User: How does a binder grip a site that offers mostly small side chains, nonpolar patches and exposed backbone, with few charges to pair with? My target is an ArsR family transcriptional regulator from Actinomycetes, and my binder is a nanobody.

Target: MVNSYPDPSTAVFAALGDPTRQHLVRLLATGESTVSALAAQLPISLPGTLKHLGVLERAGIIDRTKSGRTVTVSLRPQSLADAEAWLRRNRTFWTQQLGNLADSFTTEEQG

Starting nanobody: EVQLVESGGGVVQPGGSLRLSCAASGFKFRSDIMYWYRQAAGIERELIASIEPDDPPGYVDSVKGRFTISRDNSENTMYLQMNSLRAEDTGLYYCAKHKSYRLRGKSGKWGANFVWGQGTLVTVSS

Structure prediction before any mutation:
């Protein structure tokens, strides 16, 4: 059952529900970057950039590592895998339920 | 044509102060977000502060409490007051603005989405 899974991915999906944060993730998908470089790609202020990065970090999507005065930002691979696994479990659940219903009922089922 | 011209750099002892200026032209300065970056030799430019038209300015941790960004819309000029300077603050200081407000994918060269000034050199020597 979809609703019976305890799923830590809710924060991930909430964090990715914003176009700016989706853009940040796309930039980071090609490799780690710095706060300075990311801010140069966005038409938003430094506080705005840090706010978005904070939301992503609290959701477990990114890590920030400070070395000297450079702040490096990278995706956490497991967080993307966790969100993907959640989607797969839900698709698999529904595919299995629709198959069971097709075996038991008429073919006019709703997913 | 958008132009940004930095000035006010110089040589100062540790603990000293400098005030940088960024004279802006060719756009609606009062409506735009402005940035200060700096670059030490051999490393990538580092964002240090930004200022919005109506919101409080933002700073990176390494300068917070020591640097103050401000703007004078009547003179189309942004300032950076730098106090308690340290050797690590040595570098070329740039003002910048974003070329457009559209979100963009990776656009090739680092910083290609900004208009940059030519920079002003700050040297903090012990």
């Amino acid at each position: 059952m979809v609703n019976s899974y305890p799923d830590p991915s809710t924060a991930v999906f909430a964090a990715l529900g914003d176009p700016t944060r989706q853009h940040l993730v796309r930039l980071l998908a090609t490799g780690e970057s710095t706060v300075s470089a990311l801010a140069a790609q966005l038409p938003i202020s430094l506080p705005g950039t840090l706010k978005h990065l904070g939301v992503l970090e609290r959701a477990g999507i990114i890590d920030r590592t400070k070395s000297g005065r450079t702040v490096t930002v990278s995706l956490r691979p497991q967080s993307l895998a966790d969100a993907e696994a959640w989607l797969r479990r839900n698709r698999t659940f529904w595919t299995q339920q629709l198959g069971n219903l097709a075996d038991s009922f008429t073919t006019e089922e709703q997913g | 044509e958008v132009q940004l011209v930095e000035s006010g750099g110089g040589v100062v002892q540790p603990g000293g102060s400098l005030r940088l200026s960024c004279a802006a032209s060719g756009f609606k300065f009062r409506s735009d977000i402005m940035y200060w970056y700096r670059q030490a030799a051999g490393i990538e430019r580092e964002l240090i502060a930004s200022i919005e038209p109506d919101d409080p300015p933002g700073y990176v941790d390494s300068v917070k409490g020591r640097f103050t960004i401000s703007r004078d819309n009547s003179e189309n000029t942004m300032y950076l007051q730098m106090n308690s300077l340290r050797a690590e603050d040595t570098g070329l200081y740039y003002c910048a603005k974003h070329k457009s407000y559209r979100l963009r994918g990776k656009s090739g060269k680092w910083g290609a989405n900004f208009v940059w000034g030519q920079g002003t050199l700050v040297t903090v020597s012990s």

Expert: Such a surface generally calls for a close fit and well-placed hydrogen bonds. All structures and binding changes here are computed, with none measured in a laboratory. Numbering runs sequentially along each chain, without an antibody scheme. Each step is compared with the current lead, initially your starting nanobody.

User: Would Y35L with N113Q strengthen the binder's grip?

Expert: No, the predicted grip is far weaker. Binder Tyr35, in CDR1, hydrogen-bonds to the backbone of target Ile44, while Asn113, in CDR3, only grazes target Ala40. Leucine's side chain cannot make that bond, a plausible cause, but the variant has no reliable placement and neither substitution is isolated.

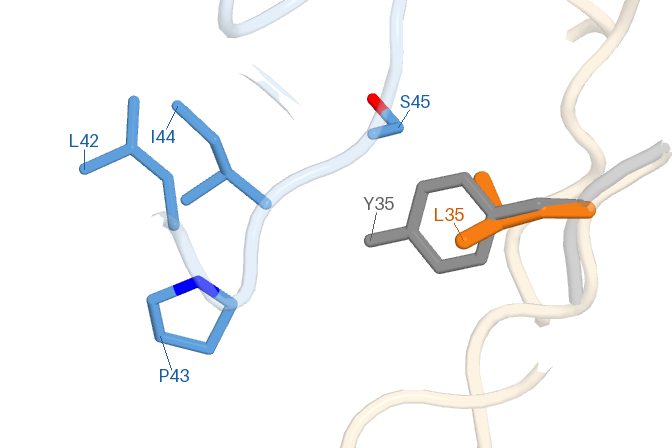
Y35L is overlaid on the earlier pose beside target Leu42 to Ser45, with the old side chain gray, the new orange and the target blue. Dashes in these pictures mark polar contacts in a single prediction; a bond that most other predictions lack is treated as absent in the text.

User: True or false: H98S strengthens binding.

Expert: False; predicted binding gets much weaker. Binder His98, in CDR3, rests against target Pro43. Serine is probably too short to replace that ring, and no convincing complex emerges.

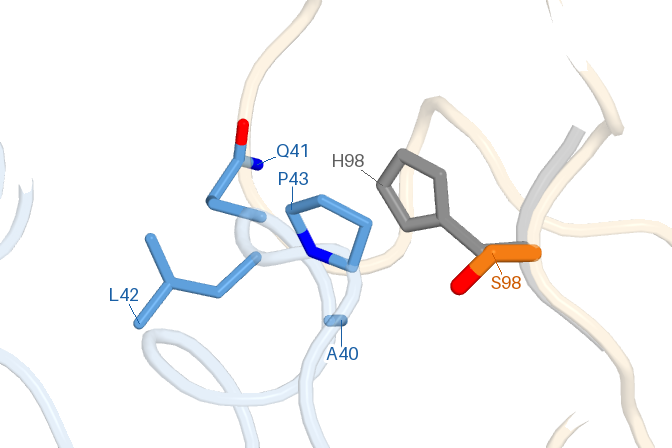
H98S is overlaid on the earlier pose beside target Ala40 to Pro43.

User: Would you expect S50R to help the binder engage?

Expert: No, it is expected to hinder engagement severely. Binder Ser50, in CDR2, nestles against target Ser45 and Leu46 and hydrogen-bonds to the latter's backbone. Arginine may be too bulky there, though its placement is uncertain.

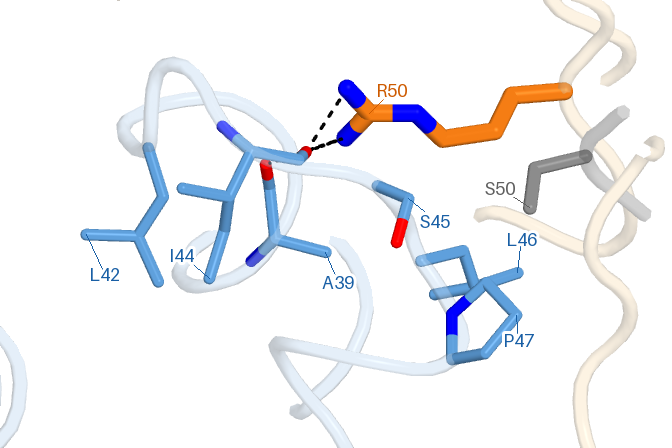
S50R is shown with target residues including Ser45, Leu46 and Pro47.

User: Consider Y101R. Does it raise, lower or preserve binding?

Expert: It raises predicted binding and joins the current lead. Binder Tyr101, in CDR3, lies against target Pro43, whereas arginine hardly reaches it. The contacts do not explain this gain.

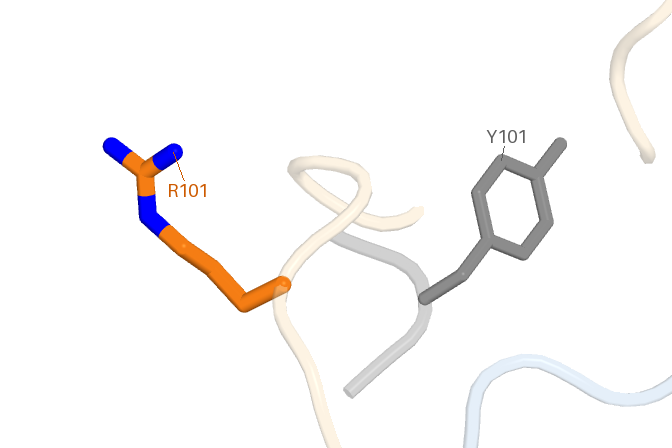
Y101R is shown with the old binder overlaid on the new pose and no target residue near enough to draw.

User: Would Y35Q strengthen the grip?

Expert: No, it greatly weakens the modelled grip, leaving no dependable pose. Glutamine can donate hydrogen bonds, but presumably lacks the reach and rigidity that bring tyrosine's hydroxyl to the backbone of target Ile44.

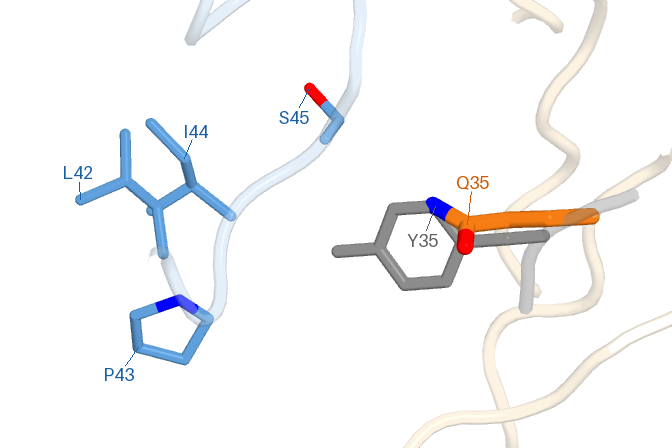
Y35Q is shown beside target Leu42 to Ser45.

User: True or false: K109H with N113D strengthens binding.

Expert: False; computed binding weakens. Before and after, binder position 109 skims target Gln41, and position 113 skims target Ala40 and Gln41. Binder Trp110 even gains packing against target Ala40, so the contacts leave the decline unexplained.

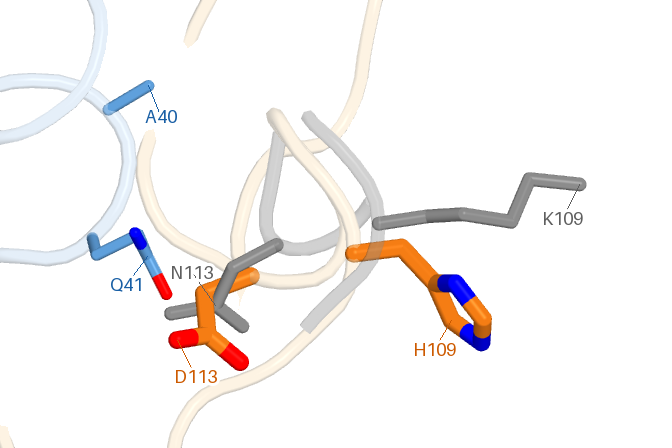
K109H and N113D are shown with target Ala40 and Gln41.

User: Would you expect Y35L with G105N to help?

Expert: No, the pair is predicted to hinder engagement. Binder Leu35 loses the bond to target Ile44 and holds no consistent contact, while position 105 still just brushes target His23 and Arg26. Packing also disappears between binder Tyr37 and target Ser36, and between binder His98 and target Leu42. Losing Tyr35 is the likelier cause, though G105N may contribute.

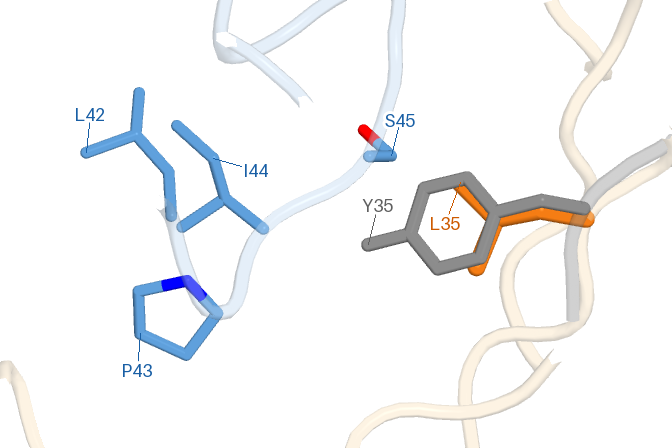
Y35L is shown beside target Leu42 to Ser45.

User: Consider G105D with G111L. Does binding rise, fall or hold?

Expert: Predicted binding falls sharply. Binder position 105 loses its faint contact with target His23 and Arg26, while position 111, previously without a stable partner, now grazes target Gln41. Binder Leu103 also comes off target Pro43. Replacing two flexible glycines may reshape CDR3.

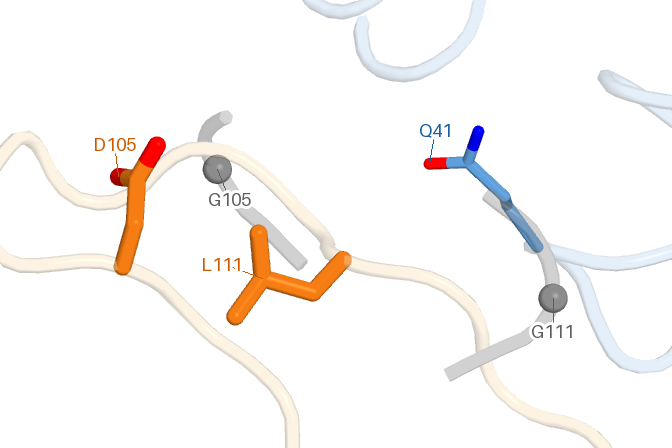
G105D and G111L are shown with target Gln41, with the old binder overlaid on the new pose.

User: Would G58F tighten the grip?

Expert: No, the predicted grip is far weaker. Binder Gly58, in CDR2, lightly touches target Leu46 and Pro47. A phenyl ring may not fit there, but the variant's pose is too uncertain to tell.

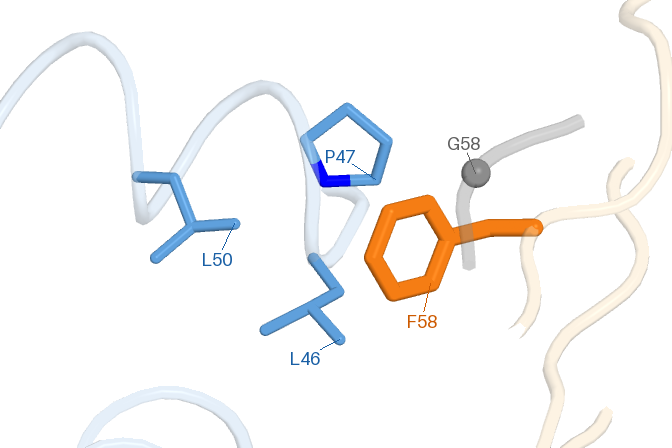
G58F is shown with target Leu46, Pro47 and Leu50.

User: True or false: F114L strengthens binding.

Expert: True, predicted binding improves, and F114L joins Y101R in the current lead. Either side chain at this CDR3 position sits against target Ala40. Binder Tyr35 gains packing against target Ile44, while binder Tyr37 loses its hydrogen bond and packing with target Ser36. The smaller leucine may let the interface settle differently.

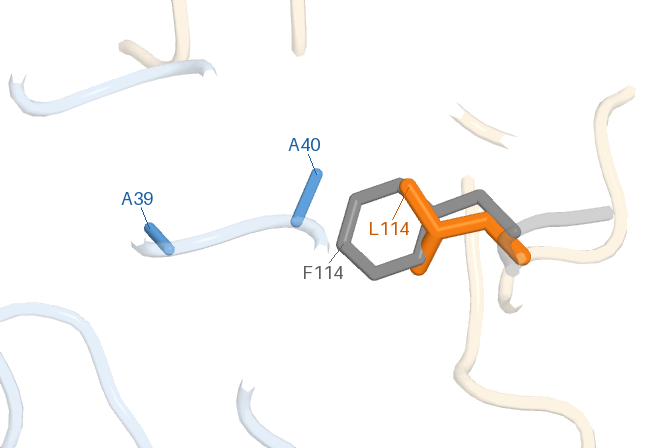
F114L is shown with target Ala39 and Ala40.

User: Would you expect H98F with N113H to help?

Expert: Yes, the pair is expected to help, and both enter the current lead. Binder Phe98 gives up histidine's hydrogen bonds to the backbone of target Ala40 and Leu42, but keeps packing against both and Pro43, and adds Gln41. Binder His113 retains asparagine's hydrogen bond to target Gln41 and adds packing there. Binder Leu103 leaves target Pro19 and His23. Broader packing may outweigh these losses, though this step cannot apportion credit.

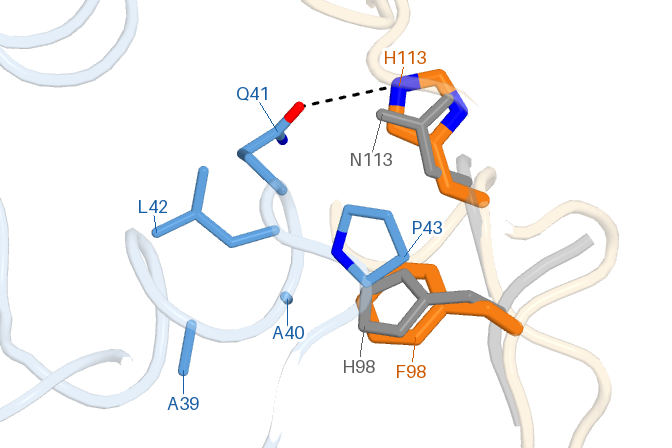
H98F and N113H are shown with target Ala39 to Pro43.

User: Consider S50V with F98D. Does it raise, lower or preserve binding?

Expert: It lowers computed binding greatly, with no trustworthy pose. Valine lacks the hydroxyl that bonds to the backbone of target Leu46, and aspartate puts a charge where a ring covered target Ala40 to Pro43. Either could be responsible.

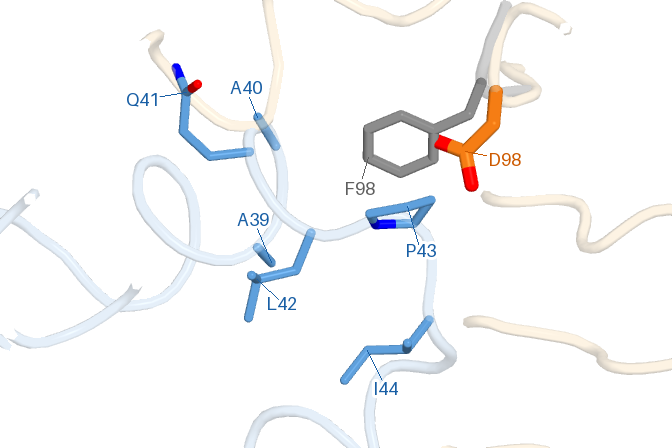
F98D is overlaid on the earlier pose beside target Ala39 to Ile44.

User: Would F98L strengthen the grip?

Expert: No, the modelled grip weakens greatly, and the binder cannot be placed reliably. Leucine is also nonpolar, so the target stretch from Ala40 to Pro43 seems to need a flat ring more than hydrophobicity alone.

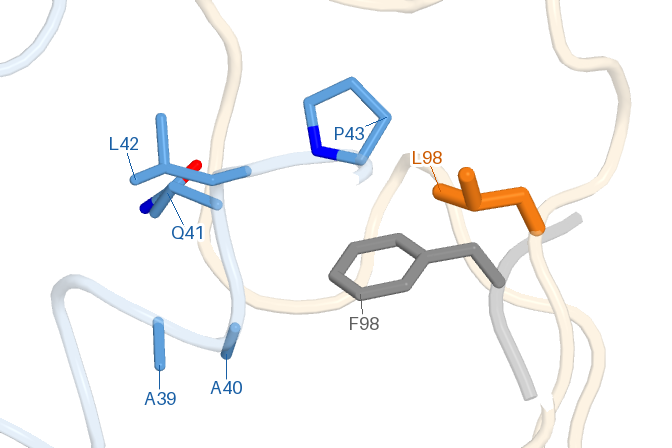
F98L is shown with target Ala39 to Pro43.

User: True or false: F98H strengthens binding.

Expert: False; predicted binding gets weaker. Histidine keeps packing against target Ala40, Leu42 and Pro43 and bonds to the Leu42 backbone, but loses Gln41. Binder Leu103 regains target Pro19 and His23 without making up the difference. Because binder His113 stays, this isolates phenylalanine's advantage over histidine.

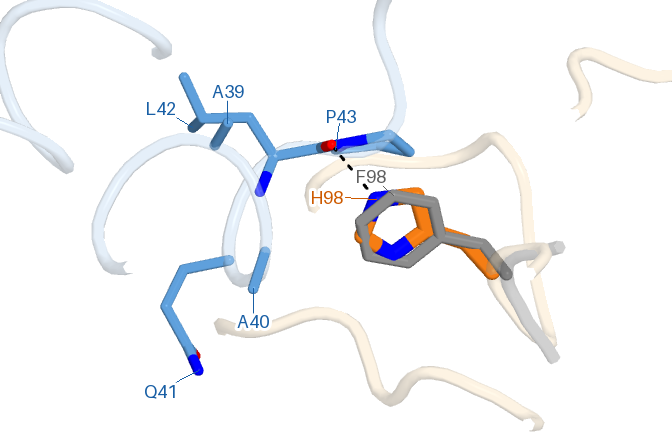
F98H is shown with target Ala39 to Pro43.

User: Would you expect S50W to help engagement?

Expert: No, it is predicted to hinder it severely, yielding no credible pose. The large indole probably cannot fit where serine tucks against target Ser45 and Leu46.

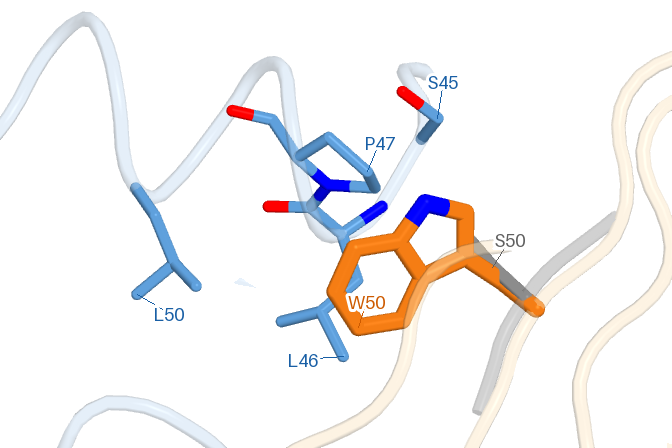
S50W is overlaid on the earlier pose beside target Ser45, Leu46, Pro47 and Leu50.

User: Consider S50Y. Does binding rise, fall or hold?

Expert: Predicted binding falls steeply, and placement is again uncertain. Tyrosine keeps a hydroxyl, but probably holds it too far out to reproduce serine's bond to the backbone of target Leu46.

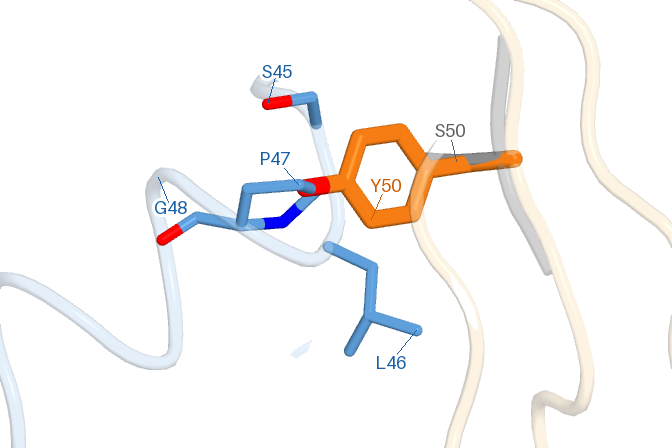
S50Y is overlaid on the earlier pose beside target Ser45 to Gly48.

User: Which design ranks highest overall?

Expert: The one carrying H98F, Y101R, N113H and F114L. Its predicted binding is far better than the starting nanobody's, and its interface is modelled with confidence.

Final nanobody: EVQLVESGGGVVQPGGSLRLSCAASGFKFRSDIMYWYRQAAGIERELIASIEPDDPPGYVDSVKGRFTISRDNSENTMYLQMNSLRAEDTGLYYCAKFKSRRLRGKSGKWGAHLVWGQGTLVTVSS

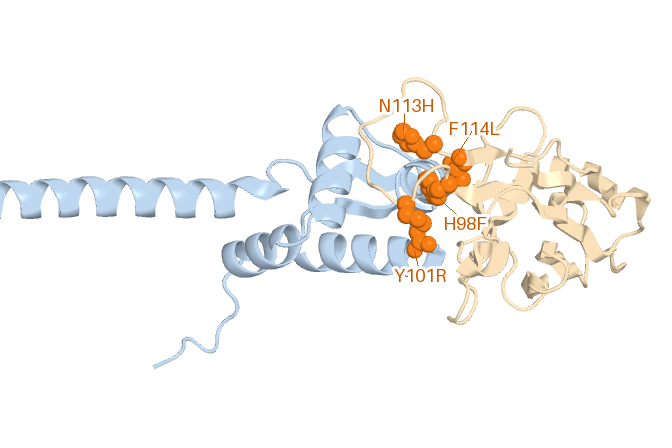
The whole final complex shows the target in pale blue, the binder in pale orange and the substituted side chains as orange spheres.

User: What does this target want from a binder?

Expert: The predictions favor two anchors on the target's backbone: binder Tyr35 reaching target Ile44, and a small binder Ser50 bonding to target Leu46. Over target Ala40 to Pro43, they favor a flat ring at binder position 98, phenylalanine ahead of histidine, with leucine at 114. Binder Arg101 is preferred for unclear reasons, and binder His113 fits against target Gln41, though its separate benefit is untested.

Also present but unvaried are binder Glu46's salt bridge to target Arg69, and hydrogen bonds from binder Leu47 and Glu52 to target Ser36 and Ser45, respectively.

The predictions argue against shortening binder Tyr35, adding bulk at binder positions 50 or 58, removing the ring at 98, or replacing the CDR3 glycines at 105 and 111 together.